# Changing a minibinder against archaeal elongation factor 1-beta

The binder covered one face of a β-sheet in elongation factor 1-beta from a TACK-group archaeon, a surface of aliphatic side chains bordered by charged ones, next to the end of the chain. The binder was an 89-residue minibinder. All structures and effects described here were predicted by computation and scored at the interface, and none was measured.

Target sequence: MGKVLVLVRLLPEDVETTPETLLERVKEKLPEIYEVLRHQAEPIAFGLQALRMIIAMPEEYIGGTNELEEILSQVQGVSQVDVLNVSRAL

Starting binder: QKYFDFSKLGKMAEKIEERAKKYVKKNPESKFSFDPDADSLEEFLNYLKSLGFSEDELKEIAEMLKGYSQEEIRNGAEMFQMIVRERYQ

The predicted pose of the binder on its target:
């Protein structure tokens, strides 16, 4: 079965919430069916930095991206979740 | 939401993937990532030039991408790189 790759961007609530902190919290909260393949900080404005991630999940998983988005939106310090691209990997 | 959609490139998308496949097989340690401060279209076209695309082909690709923002191009190219590595590693 193939994988789905999702490129997401997490916007922080404030300047004290760093991409590194968000990533740690994401890894603690994400179910094991999700795998963070890549991450990168993205400067936004006025000292705020977003966290960009490419997350893999099984193509057959019923929740799709909606469940992923809900989980990420509940991570402490996240003010917004943007899904920037979705593609089948295999 | 509008994604950088390689399927709209038709046969050009097939050429890009085939050449990227050969490149990754010959250079398994290579990476393609965009500088967030750089012009994403220019960097993508330079990458394609390194894969052997002609100036006419590059102009056609650039025209097809006119409707996308710098961010959308960066996002799509980043996803493309990951897809190629997942398929051919």
């Amino acid at each position: 079965m193939g994988k789905v790759l999702v490129l997401v961007r997490l916007l922080p609530e404030d300047v004290e919430t760093t991409p590194e902190t968000l990533l740690e919290r994401v890894k603690e909260k994400l179910p094991e069916i999700y795998e963070v393949l890549r991450h990168q900080a993205e400067p936004i404005a006025f000292g705020l930095q977003a966290l960009r991630m490419i997350i893999a999940m099984p193509e057959e998983y019923i929740g799709g991206t909606n469940e992923l988005e809900e989980i990420l939106s509940q991570v402490q310090g996240v003010s917004q979740v943007d899904v920037l691209n979705v593609s089948r990997a295999l | 939401q509008k994604y950088f959609d390689f399927s709209k490139l038709g046969k050009m998308a097939e050429k890009i993937e085939e050449r990227a496949k050969k490149y990754v097989k010959k250079n398994p340690e290579s990476k393609f990532s965009f500088d967030p401060d750089a012009d994403s279209l220019e960097e993508f076209l330079n990458y394609l030039k390194s894969l052997g695309f002609s100036e006419d082909e590059l102009k056609e690709i650039a025209e097809m991408l006119k409707g996308y923002s710098q961010e959308e191009i960066r996002n799509g190219a980043e996803m493309f790189q990951m897809i190629v590595r997942e398929r051919y590693q």

At the start, the binder's fourth helix lay across target Leu5, Leu7, Leu37 and Ile54, while binder Tyr3 rested on target Val83, Leu84 and Asn85. Each mutant was built on the running best and compared with it. Changes always refer to binder residues.

1. Glu78→Lys + Met79→Leu gave a large loss in predicted affinity. In the fourth helix, Glu78 had formed salt bridges with target Arg38 and Arg52, and Met79 had nestled among target Leu5, Leu7, Ile54 and Asn85 to Ser87. The mutant could not be placed reliably on the target. A lysine facing arginines may have been repelled, but the two changes could not be judged separately.

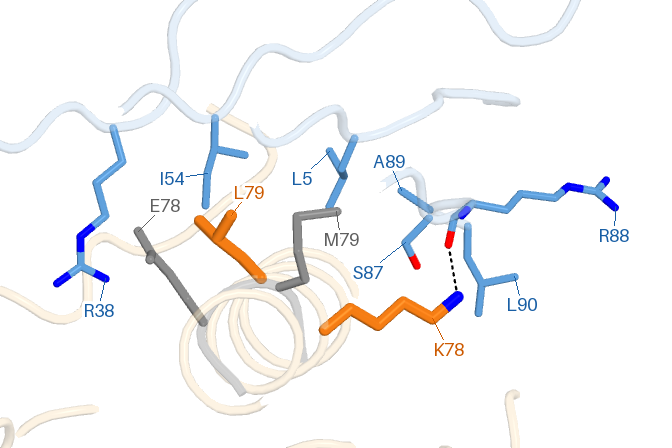
Glu78→Lys + Met79→Leu near target Leu5, Arg38 and Ile54, with old side chains in gray, new ones in orange and target residues in blue. Each close-up shows one of several predicted models, with close polar atoms joined by dashes; the text follows the consensus of the predictions, so the two can differ.

2. The binder with Arg74→His + Glu78→Leu was expected to bind less avidly than the running best. Arg74, also in the fourth helix, had paired with target Glu42, although it sat near the like charge of target Arg52. Histidine is shorter and mostly neutral, and leucine cannot form the salt bridges of Glu78. Lost charge pairing was a plausible cause, though the mutant's placement was too uncertain to confirm it.

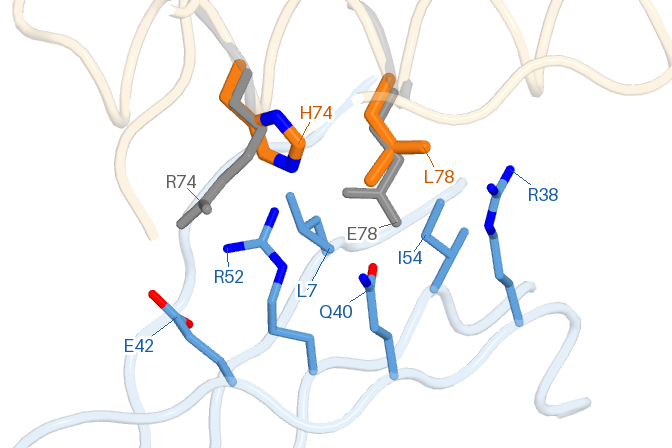
Arg74→His + Glu78→Leu laid onto the earlier pose, near target Arg38, Glu42 and Arg52.

3. The bottom line on Met79→Arg was far poorer predicted binding. No dependable bound arrangement emerged. Methionine had lain against target Leu5, Leu7 and Ile54, and burying a charge among such side chains would probably cost water contacts that nothing there could replace.

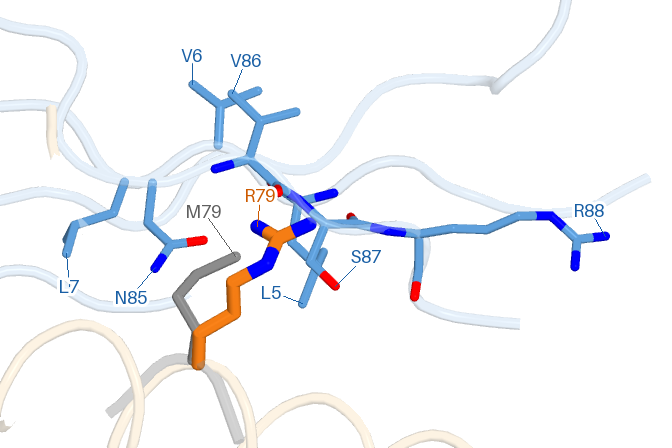
Met79→Arg laid onto the earlier pose, near target Leu5, Leu7 and Val86.

4. In the Ile83→Trp mutant, the binder's modelled hold on the target was stronger. From the fourth helix, isoleucine had reached only target Ala89, whereas the broad indole ring also covered target Leu5 and Leu37, likely burying more nonpolar surface. Binder Asp5 and Phe6 gained hydrogen bonds to target Arg88 and Ser87 respectively, while binder Asn75 lost its bond to target Arg52. This mutant became the running best.

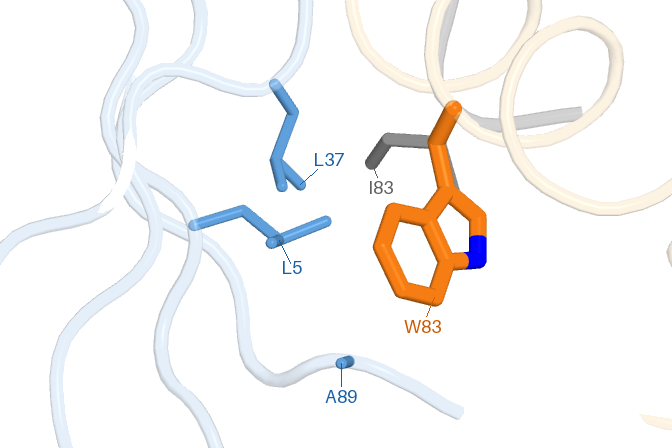
Ile83→Trp beside target Leu5, Leu37 and Ala89, with the old binder laid onto the new pose.

5. With Glu86→Tyr, predicted binding improved. Both side chains, near the end of the fourth helix, lay against target Leu37 and Arg38, so the contacts alone did not explain the gain. An aromatic ring may simply have covered the leucine better than a carboxylate could. Tyr86 was carried forward.

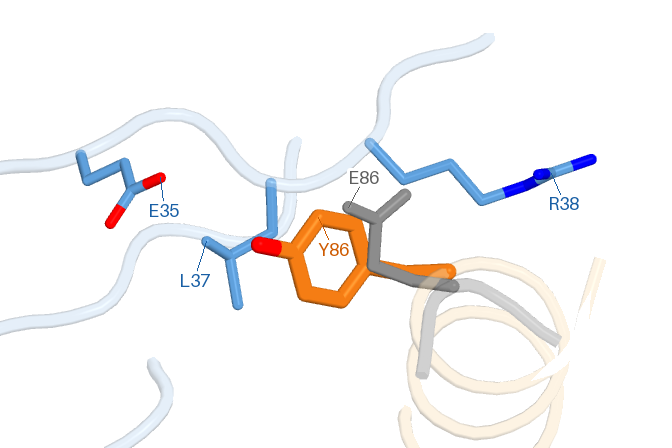
Glu86→Tyr beside target Glu35, Leu37 and Arg38.

6. For Phe4→Leu + Asp5→Leu + Glu78→Tyr, the interface was computed to bind far worse. In the binder's N-terminal loop, the Phe4 backbone had hydrogen-bonded to target Asn85, and Asp5 had bonded to target Ser87 and Arg88, including a salt bridge to the latter. Glu78 had paired with target Arg52. Removing both acids may have weakened two separate attachment points, but the mutant had no trustworthy placement to inspect.

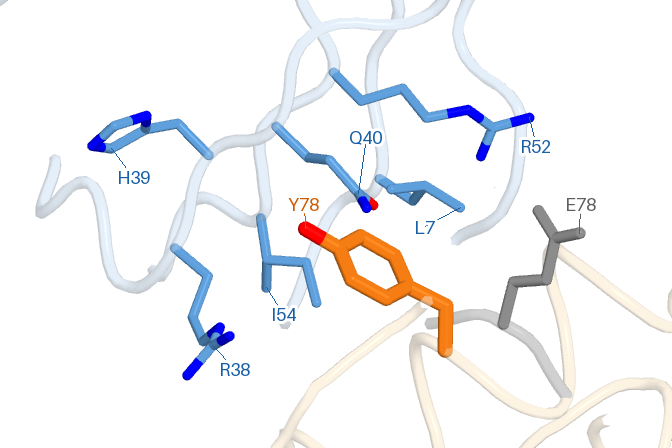
Glu78→Tyr near target Arg38, Gln40, Arg52 and Ile54.

7. Asn75→Leu + Gly76→Arg + Glu78→Arg brought a steep drop in predicted affinity. Along the fourth helix, Asn75 had rested on target Leu84, Gly76 had grazed target Asn85, and Glu78 had paired with target Arg52. The new binding geometry was unresolved. Charge reversal beside an arginine and added bulk at a glycine were both reasonable suspects.

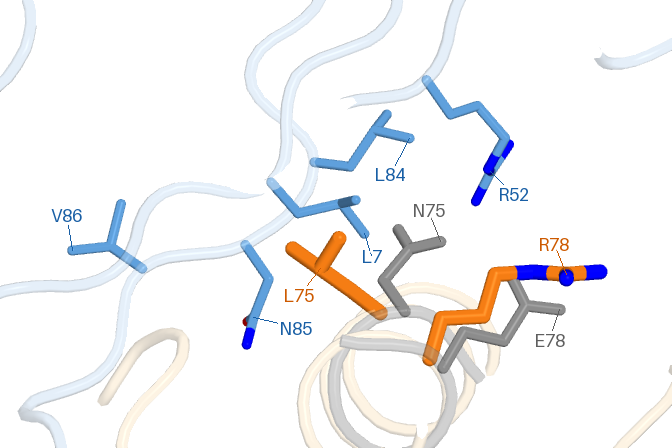
Asn75→Leu + Glu78→Arg laid onto the earlier pose, near target Leu7, Arg52 and Leu84.

8. The binder with Phe6→Ala was predicted to bind much less avidly than the running best. Phe6, in the N-terminal loop, had made a backbone hydrogen bond to target Ser87, which alanine only brushed. The binder shifted, and Asp5 lost its bonds to target Ser87 and Arg88, although new bonds appeared at binder Asn75 and Trp83. Since alanine has the same backbone groups, the phenyl ring had probably helped to hold the loop in position.

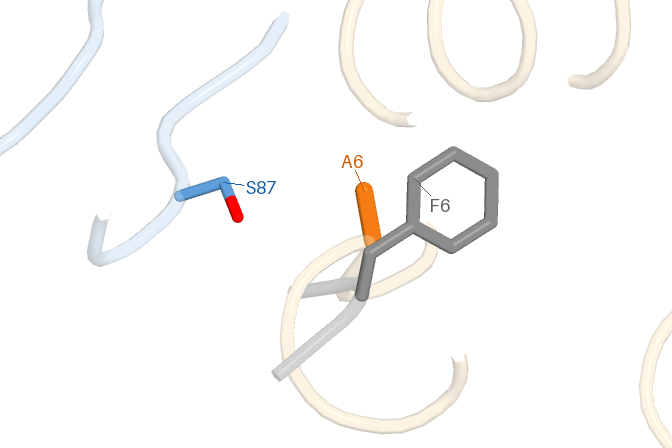
Phe6→Ala beside target Ser87.

9. For Tyr3→Phe + Ser30→Glu + Met82→Ala, the bottom line was improved binding in the model. Phe3 kept the tyrosine's contacts with target Val83 to Val86, and loop position 30 had no lasting target contact before or after. In the fourth helix, Met82 had touched target Arg38, His39, Met53 and Ile54, of which alanine kept only Ile54. Binder Phe6 now leaned on target Ser87 and Ala89, and binder Asn75 regained its bond to target Arg52. A smaller residue at 82 may have let the helix settle differently, but no single change could be credited. All three were kept.

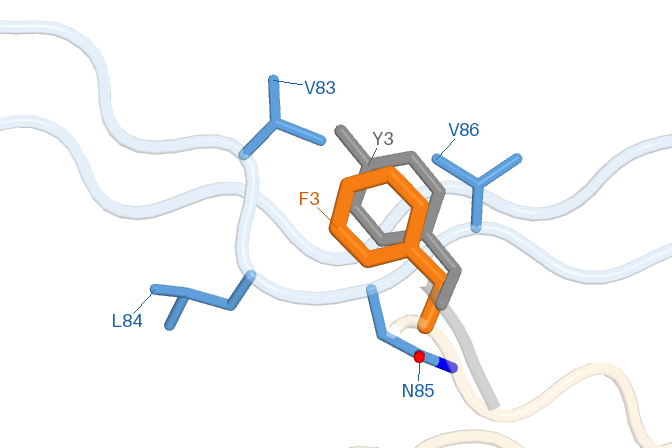
Tyr3→Phe against target Val83, Leu84, Asn85 and Val86.

10. In the Glu14→Gln + Met79→Gln mutant, the predicted hold on the target was much weaker. Position 14, in the first helix, only skimmed target Leu90 in either form. Gln79 kept most of the methionine's neighbours and added hydrogen bonds to target Asn85 and the Leu5 backbone. Those bonds may not have repaid the cost of burying an amide in a nonpolar patch, although the change at 14 could also have contributed.

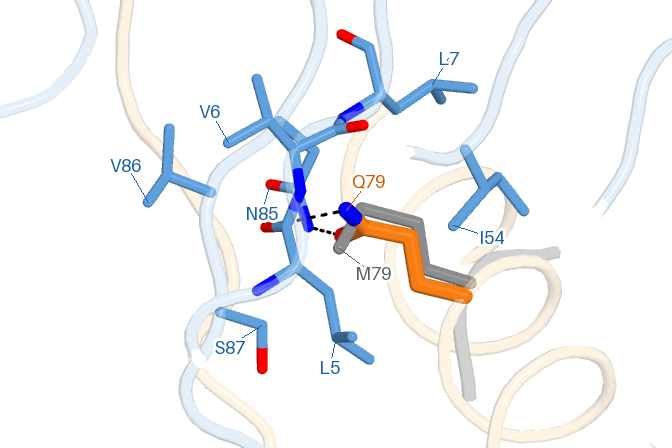
Met79→Gln among target Leu5, Leu7, Ile54 and Asn85.

11. With Phe32→His, computed binding held at about the same level. This loop phenylalanine had only just reached target Arg38, and histidine made no lasting contact, so there was apparently little to gain or lose. The running best kept Phe32.

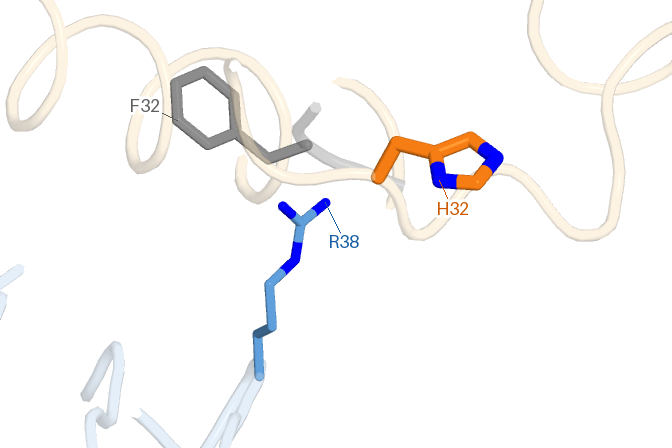
Phe32→His near target Arg38.

12. For Met79→Leu, this time alone, the modelled interface bound worse. Leucine retained the contacts with target Leu5, Val6, Leu7, Ile54 and Asn85 and even added Val86, while binder Ser7 came away from target Arg88. The contacts offered no clear explanation. Methionine's flexible, unbranched chain may have fitted the sheet better than a branched one, which would make shape matter here as well as hydrophobicity.

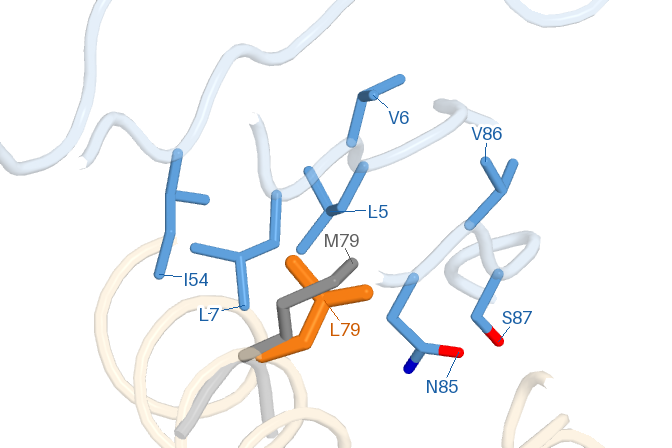
Met79→Leu among target Leu5, Leu7, Ile54 and Val86.

13. Phe3→Gln + Asp5→Met + Lys11→Phe led to a large loss of predicted affinity. Phe3 had covered target Val83 to Val86, Asp5 had lightly touched target Val86 to Arg88, and first-helix Lys11 had grazed target Leu90. None of the replacements stayed in contact, and the backbone bonds from binder Phe4 and Phe6 to target Asn85 and Ser87 disappeared. The loop seemed to have peeled away, perhaps for want of its aromatic anchor at position 3.

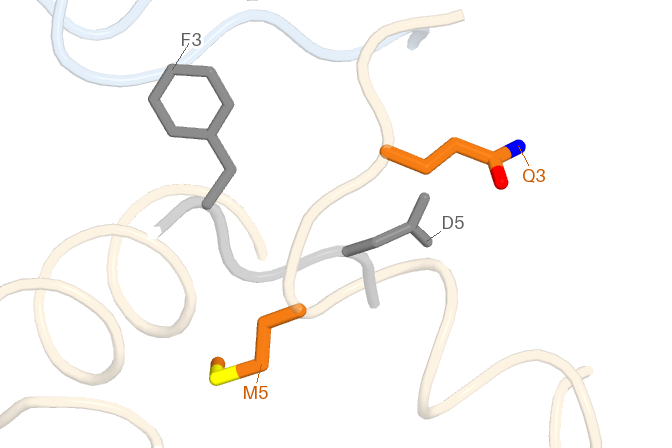
Phe3→Gln + Asp5→Met with the old binder laid onto the new pose, and no target residue close enough to be drawn.

14. The binder with Lys11→Leu + Glu14→Arg was expected to bind more avidly than the running best. Both first-helix positions had made only glancing contact with target Leu90. Leu11 now sat firmly against it, Arg14 remained marginal, and binder Trp83 additionally reached target Lys3. The leucine-to-leucine contact was the likelier source of the gain, though it was not tested alone. Both changes were carried forward.

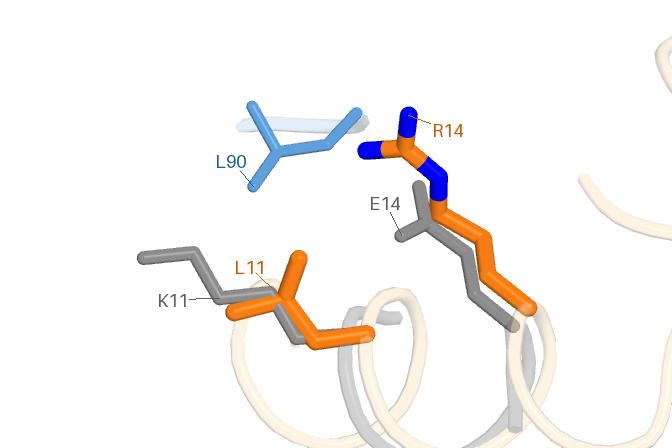
Lys11→Leu + Glu14→Arg near target Leu90.

15. The bottom line on Asp5→Glu + Glu78→Tyr was poorer predicted binding. Glu5 kept the hydrogen bond to the backbone of target Arg88 and added one to target Ser87. Tyr78 spread over target Leu7, Arg38 and Ile54 and bonded to target Gln40, but gave up the salt bridge with target Arg52. The extra contacts may have been worth less than that charge pair.

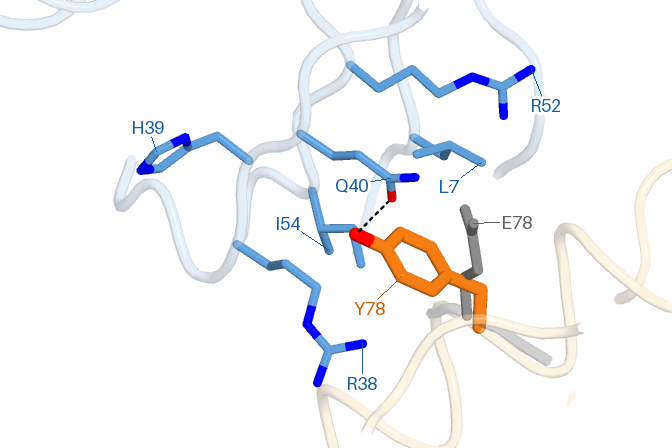
Glu78→Tyr among target Leu7, Arg38, Gln40, Arg52 and Ile54.

16. In the Gln1→Leu + Ser7→Lys mutant, the computed hold on the target was far weaker. The N-terminal Gln1 had scarcely reached target Leu84, and leucine made no lasting contact. Ser7, at the start of the first helix, had sat against target Arg88, whereas lysine merely brushed target Leu90. Binder Asp5 also lost its bond to the Arg88 backbone. A long, positive side chain beside that arginine may have disturbed the neighbouring loop.

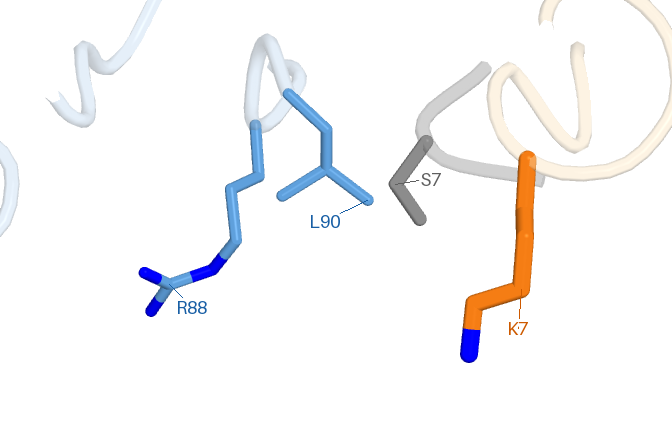
Ser7→Lys near target Arg88 and Leu90.

17. With Trp83→Arg, predicted binding worsened. Tryptophan had covered target Lys3, Leu5, Ala89 and Leu90, while arginine kept only Leu5 and Ala89. The binder shifted, gaining backbone bonds from its Phe32 and Phe34 to target Arg38 and Gln40, but losing those from its Asp5 and Phe6 to target Arg88 and Ser87. As the comparison with isoleucine had suggested, a broad ring seemed to suit this site.

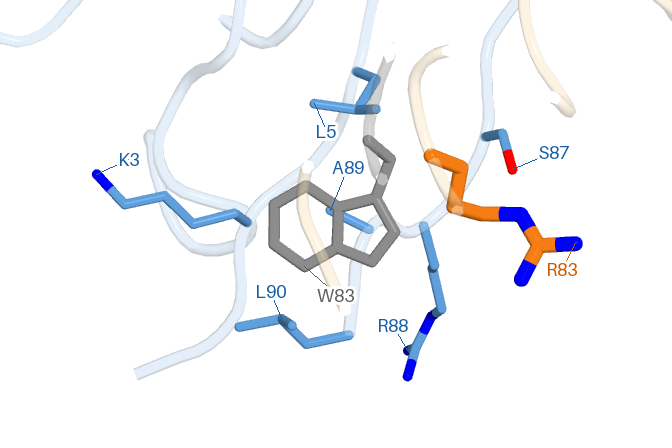
Trp83→Arg near target Lys3, Leu5, Ala89 and Leu90.

The best design overall was mutant 14, which carried Tyr3→Phe + Lys11→Leu + Glu14→Arg + Ser30→Glu + Met82→Ala + Ile83→Trp + Glu86→Tyr. It was predicted to bind far better than the starting binder, with a confidently modelled interface.

Final binder: QKFFDFSKLGLMARKIEERAKKYVKKNPEEKFSFDPDADSLEEFLNYLKSLGFSEDELKEIAEMLKGYSQEEIRNGAEMFQAWVRYRYQ

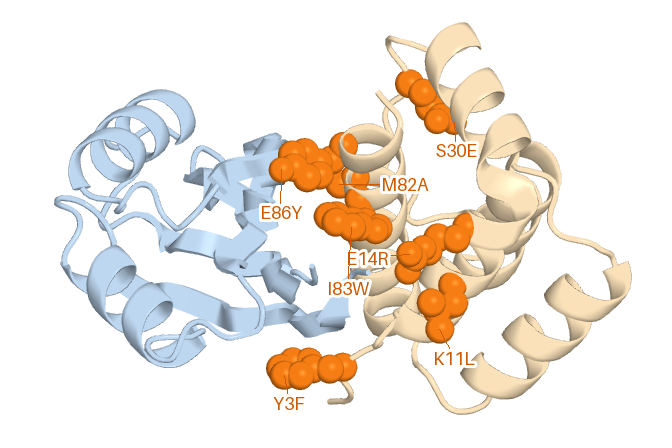
The whole final complex, with the target in pale blue, the binder in pale orange and side chains that differ from the start as orange spheres.

The predictions favored a helix that covered the sheet with well-fitted nonpolar side chains. Binder position 79 did best as methionine, over target Leu5, Leu7 and Ile54. Position 83 preferred tryptophan, over target Leu5 and Ala89, and position 86 preferred tyrosine, which ended up against target Leu37 and hydrogen-bonded to target Glu35. Alanine sufficed at 82. At the polar border, the predictions favored keeping Glu78 opposite target Arg52: every mutant that replaced it fared worse, though it was never changed alone.

They also favored an N-terminal segment held along the target's last strand, with aromatic residues at binder positions 3 and 6, backbone hydrogen bonds to target Asn85, Ser87 and Arg88, a small residue at 7 and a leucine at 11 against target Leu90. Of these, only Phe6 was tested in isolation. The things to avoid, on these predictions, were charged, polar or branched replacements for Met79, positive charges facing target Arg52 or Arg88, and changes that loosened the N-terminal loop.